A binder at this site has to cover a surface of mixed chemistry, mostly helical, where leucine, valine and phenylalanine lie among hydroxyl and acidic side chains. Burying nonpolar groups is generally favorable, but any polar neighbor stripped of water along the way needs a new partner. The target was a TfoX N-terminal domain-containing protein from Alphaproteobacteria, and the binder was a 125-residue nanobody.

Target sequence: MAYDEEVAERMRDGLTGLPDVREVKMMGGLCFLLSGNMIGGVFNERAGRERAGVPLFMFRVGKDNVTEALAVPNVSHMINGQRRMNGFVQIAAEECPDAVLTDLLSLSVSFVGALPPKSKA

Starting nanobody: EVQLVESGGGLVQPGGSLRLSCAASGFTFAYHFMSWVRQAPGKGLEWVATINVYGDSTYYVDSVKGRFTISRDNAKKSLYLQMNSLRAEDTAVYYCARLGTPPSRHGDPNNIDHRGQGTLVTVSS

Every structure here, and every gain, loss or tie, was computed rather than measured. Residues are numbered sequentially along each chain, without an antibody numbering scheme. The starting nanobody could not be placed reliably on the target.

## Design 1: CDR3 position 106

The predicted interface after p.His106Arg was about as stable as before. The arginine found no consistent partner on the target, and there was no dependable starting pose in which to judge the histidine. The starting nanobody remained the best design so far.

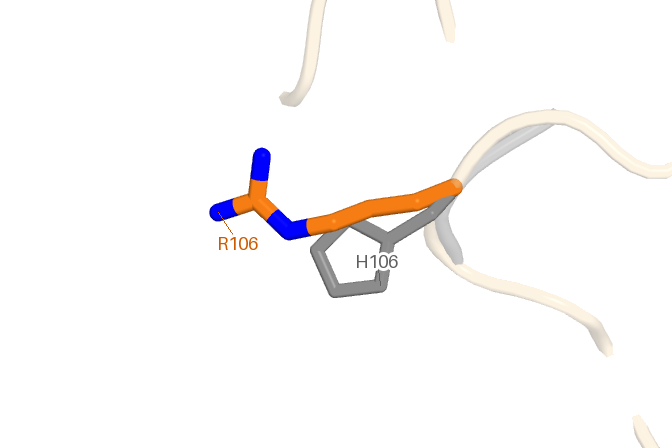
Close-up of p.His106Arg, old side chain gray and new orange; target residues, blue in close-ups, are too distant to be drawn here. These views use one predicted model apiece and draw its polar contacts as dashes; the text goes by what most predictions agree on, which may be fewer bonds.

## Design 2: CDR2 position 56

Introducing p.Asp56Asn raised the predicted affinity, and the replacement was carried forward. The nanobody now had a defined pose, with Asn56 against target Thr102 and hydrogen-bonded to target Asp103. The likely explanation is that aspartate repelled this carboxylate, whereas the similarly sized, neutral amide could donate a hydrogen bond to it.

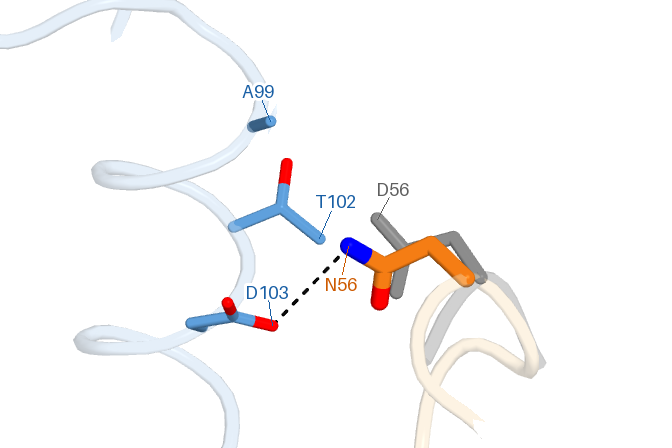
The p.Asp56Asn replacement with target Ala99, Thr102 and Asp103.

## Design 3: CDR2 position 57

The calculation placed p.Ser57Gly below the best design so far. Ser57 had hydrogen-bonded to target Asp103, while glycine made no lasting contact. Nearby, binder Asn52 lost its bond to Asp103, Val53 its backbone bond to target Ser106, and Asn56 its contact with target Thr102. A more flexible loop may have been responsible, and a new salt bridge from binder Arg105 to Asp103 did not compensate.

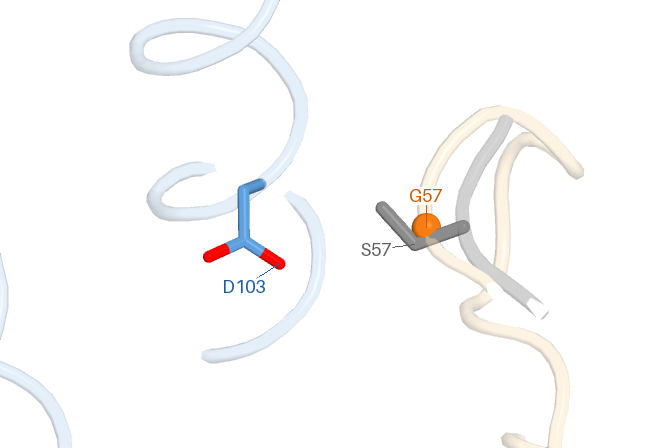
The p.Ser57Gly replacement beside target Asp103.

## Design 4: CDR2 position 53

With p.Val53Tyr, modelled binding dropped sharply. Val53 had rested on target Ser106 and Val109, with its backbone hydrogen-bonded to the serine; the variant had no reliable pose. With the main chain so close to the helix, there was probably no room for a phenol ring.

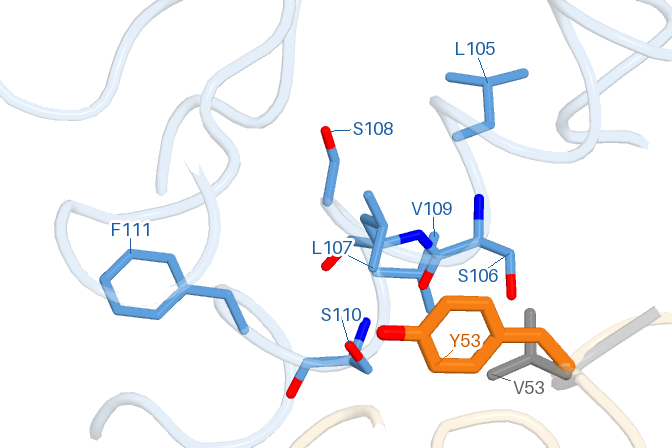
The p.Val53Tyr variant laid onto the earlier design's pose, with target Leu105 through Phe111.

## Design 5: CDR2 position 57

The p.Ser57Asp variant showed reduced predicted binding and could not be positioned with confidence. A hydroxyl bonded to target Asp103 had become a carboxylate, presumably creating the kind of repulsion suspected at binder position 56.

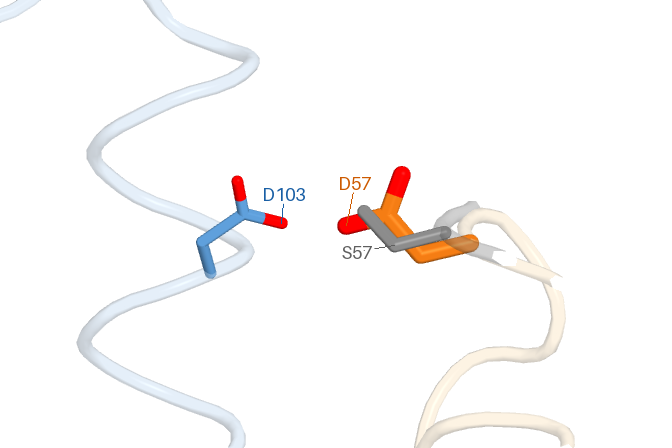
The p.Ser57Asp replacement beside target Asp103.

## Design 6: CDR3 position 102

In the model, p.Pro102Asp left the interface about as strong, and it was not kept. Like proline, aspartate lay against target Asp64, though it brought like charges together. Binder Arg105 lost its salt bridge to target Glu68, and Thr101 its contact with target Phe111. New packing by binder Thr28, Val53 and Ser104, on target Pro19, Ser110 and Glu68 respectively, may have offset those costs.

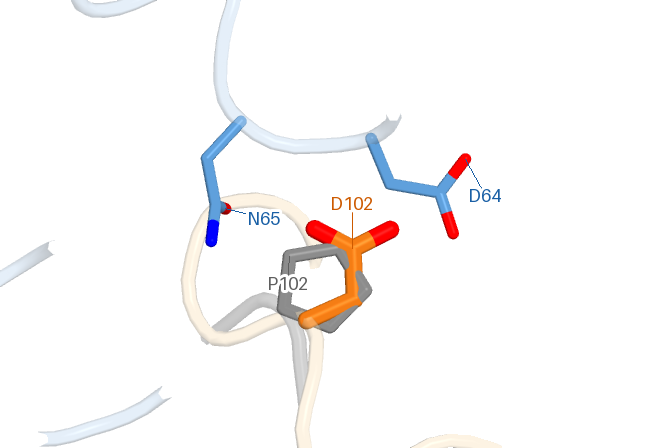
The p.Pro102Asp replacement with target Asp64 and Asn65.

## Design 7: CDR2 position 54

After p.Tyr54Gln, the computed interface was roughly as stable as before, so tyrosine stayed. Tyr54 had nestled among target Leu18, Thr102, Leu105 and Ser106 and hydrogen-bonded to the Gly14 backbone. Glutamine kept the Thr102 contact and bonded to Ser106, as did binder Asn52, while binder Val53 and Asn56 lost their hydrogen bonds. The new polar contacts apparently made up the difference.

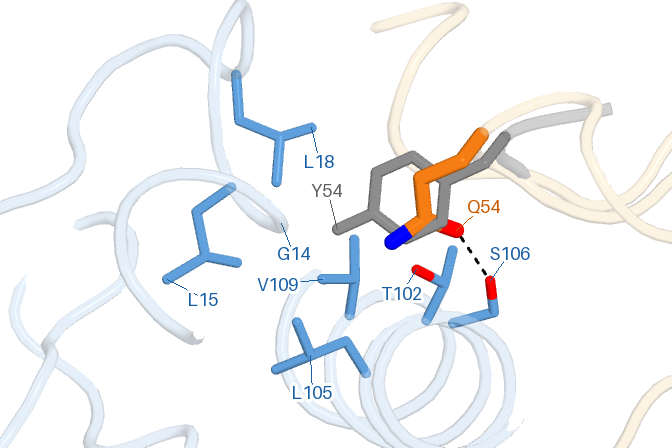
The p.Tyr54Gln replacement among target Gly14, Leu18, Thr102, Leu105 and Ser106.

## Design 8: CDR2 position 54

Introducing p.Tyr54Asn greatly lowered the predicted affinity, and no credible pose remained. Asparagine is a methylene shorter than glutamine, so it may have surrendered the ring's packing without reaching target Thr102 and Ser106 in exchange.

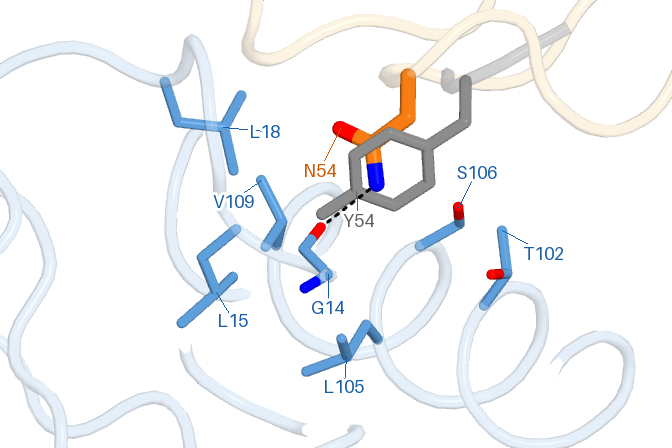
The p.Tyr54Asn replacement among target Leu18, Thr102, Leu105 and Ser106.

## Design 9: CDR2 position 57

The prediction ranked p.Ser57Arg above the best design so far, and it was retained alongside Asn56. Serine's hydrogen bond to target Asp103 became a salt bridge. Binder Thr28 also reached target Pro19, and Tyr31 bonded to target Ser35, although Asn52 and Asn56 gave up contacts. Charge complementarity would explain why arginine outperformed serine while glycine and aspartate fell behind.

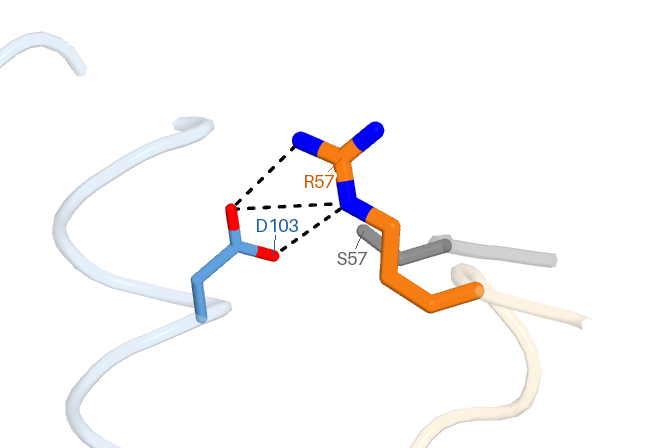
The p.Ser57Arg replacement beside target Asp103.

## Design 10: CDR2 position 52

With p.Asn52Asp, modelled binding held steady, and the replacement was set aside. Asn52 had only grazed target Ser106; aspartate sat more firmly against it but put a negative charge near target Asp103. Binder Arg57, which now also packed against Asp103, may have cushioned the repulsion.

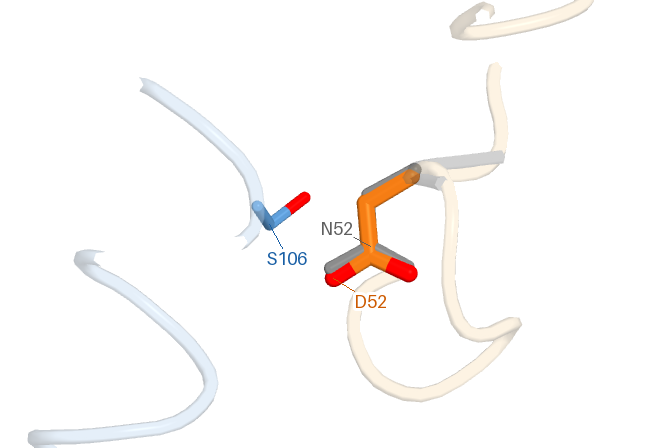
The p.Asn52Asp replacement beside target Ser106.

## Design 11: CDR2 position 54

The p.Tyr54Arg variant showed much weaker predicted binding, with no trustworthy pose. Tyrosine's neighbors had included target Leu18 and Leu105, which would probably offer a guanidinium group little in return for the water it had to shed.

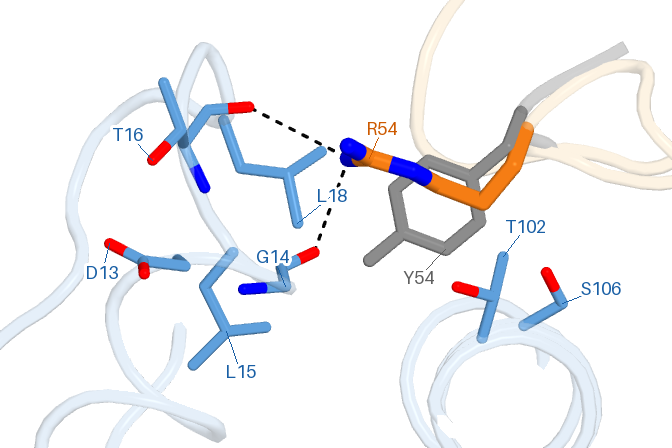
The p.Tyr54Arg replacement with target Asp13, Gly14, Leu18, Thr102 and Ser106.

## Design 12: CDR1 position 33

According to the model, p.Phe33Leu severely weakened the interface. Phe33 had lain across target Ser106 and Ser110, a helical turn apart, and with leucine the placement became uncertain. Hydrophobicity alone seemed insufficient, perhaps because covering such small residues takes a broad, flat ring.

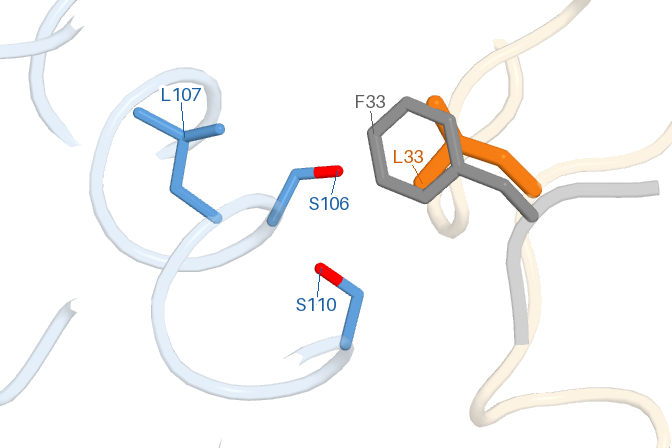
The p.Phe33Leu replacement with target Ser106, Leu107 and Ser110.

## Design 13: CDR1 position 30 and CDR2 position 54

The predicted interface after p.Ala30Ile and p.Tyr54Leu was far less stable, and lacked a dependable pose. Ala30 had just brushed target Leu18, Pro19 and Val109, so isoleucine could have crowded them. Equally, leucine may have filled the tyrosine's pocket poorly. Neither replacement was tested alone, so their effects could not be separated.

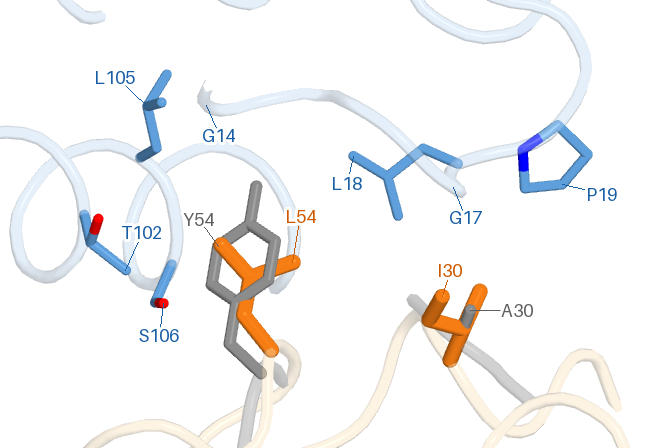
The p.Ala30Ile and p.Tyr54Leu replacements with target Gly14, Leu18, Pro19, Thr102 and Leu105.

## Design 14: CDR2 position 54

Introducing p.Tyr54Phe raised the predicted affinity substantially, making this the best design so far. The ring still met target Leu18, Thr102, Leu105 and Ser106, but the bond to Gly14 was gone. Binder Asn52, Asn56 and Arg57 gained packing on target Ser106, Thr102 and Asp103, respectively. The hydroxyl may have cost more to bury than its bond repaid, or kept the loop from seating closely.

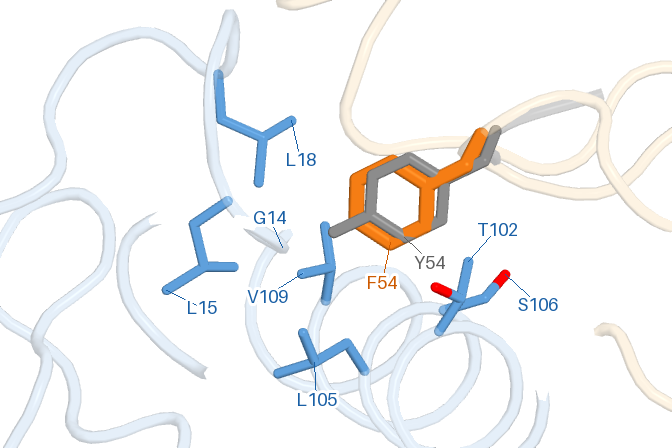
The p.Tyr54Phe replacement among target Gly14, Leu18, Thr102, Leu105 and Ser106.

## Design 15: CDR2 position 53

The calculation put p.Val53Leu far below the best design so far. Leucine touched target Ser106, Val109 and Ser110 just as valine had, but the backbone hydrogen bond to Ser106 disappeared. As with tyrosine at this position, extra bulk plausibly held the main chain off the helix.

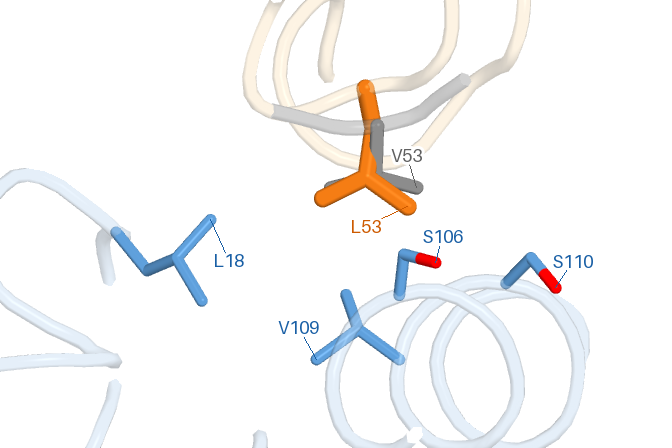
The p.Val53Leu replacement with target Leu18, Ser106, Val109 and Ser110.

## Design 16: CDR3 positions 102 and 103

With p.Pro102Asn and p.Pro103Ala together, modelled binding rose, and both were kept. Like the prolines, Asn102 leaned on target Asp64 and Ala103 skimmed target Asn65 and Ser110. Elsewhere, binder Thr101 and Ser104 gained backbone hydrogen bonds to Asn65 and His32 met target Ala114, while Asn56 slipped off target Thr102. Relaxing the proline constraints may have let CDR3 settle, though neither replacement could be credited individually.

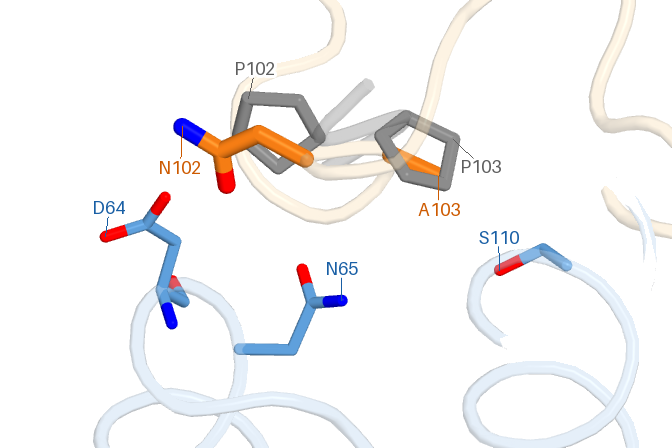
The p.Pro102Asn and p.Pro103Ala replacements with target Asp64, Asn65 and Ser110.

## Design 17: CDR2 position 54

The p.Phe54Val variant showed greatly reduced predicted binding. Valine retained the contact with target Thr102 but lost those with Leu18, Leu105 and Ser106, and binder Val53 lost its backbone bond to that serine. The short, branched side chain was apparently unable to span the pocket.

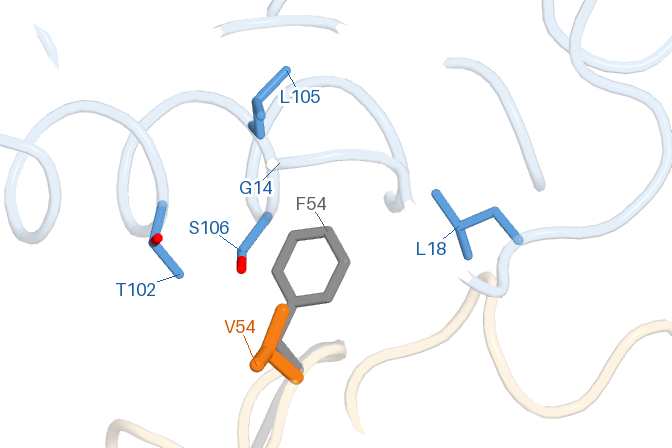
The p.Phe54Val replacement among target Gly14, Leu18, Thr102, Leu105 and Ser106.

## Design 18: CDR2 position 57

In the model, p.Arg57Tyr weakened the interface by a wide margin. Arginine's packing and salt bridge with target Asp103 gave way to a hydrogen bond to the backbone of target Ala99. Binder Thr28 left target Pro19, and Val53 lost its bond to target Ser106 and its contact with Ser110. Removing the charge pair probably disturbed the seating well beyond this residue.

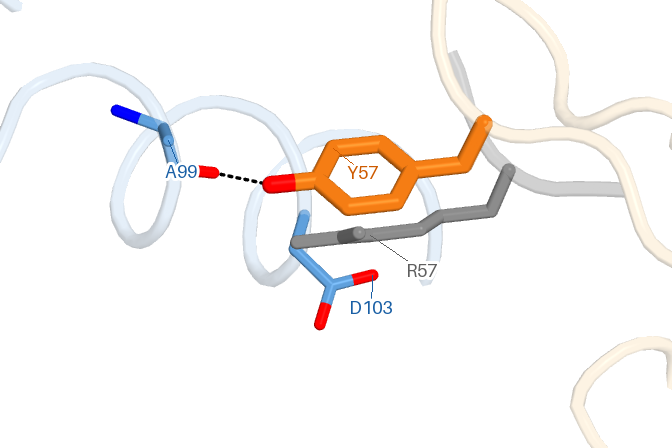
The p.Arg57Tyr replacement with target Ala99 and Asp103.

## The best design and the target's preferences

Design 16 ranked highest, far above the start, and had a confidently predicted interface. It carried p.Tyr54Phe, p.Asp56Asn, p.Ser57Arg, p.Pro102Asn and p.Pro103Ala.

Final sequence: EVQLVESGGGLVQPGGSLRLSCAASGFTFAYHFMSWVRQAPGKGLEWVATINVFGNRTYYVDSVKGRFTISRDNAKKSLYLQMNSLRAEDTAVYYCARLGTNASRHGDPNNIDHRGQGTLVTVSS

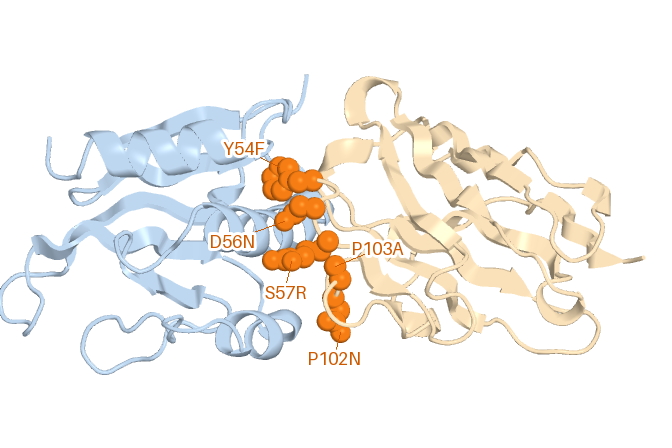
The whole final complex, target pale blue and binder pale orange, with side chains that differ from the start as orange spheres.

The predictions favored a CDR2 fitted closely to the target helix bearing Asp103 and Ser106. Binder position 53 did best with compact valine, its backbone bonded to Ser106. Position 54 preferred phenylalanine against target Leu18 and Leu105; glutamine matched tyrosine, but asparagine, arginine and valine fared badly. Facing Asp103, the favored pair was a neutral amide at binder position 56 and arginine at 57.

In CDR1, the model preferred aromatic Phe33 over target Ser106 and Ser110. Binder Tyr31, though never varied, covered target Pro19, Leu34, Val109 and Gly113. CDR3 did best with Asn102 and Ala103 together, while Thr101 and Ser104 hydrogen-bonded to target Asn65.

The predictions argued against extra bulk at binder position 53, leucine at 33, glycine or tyrosine at 57, and acidic side chains at 56 or 57, although aspartate was tolerated at 52 and 102.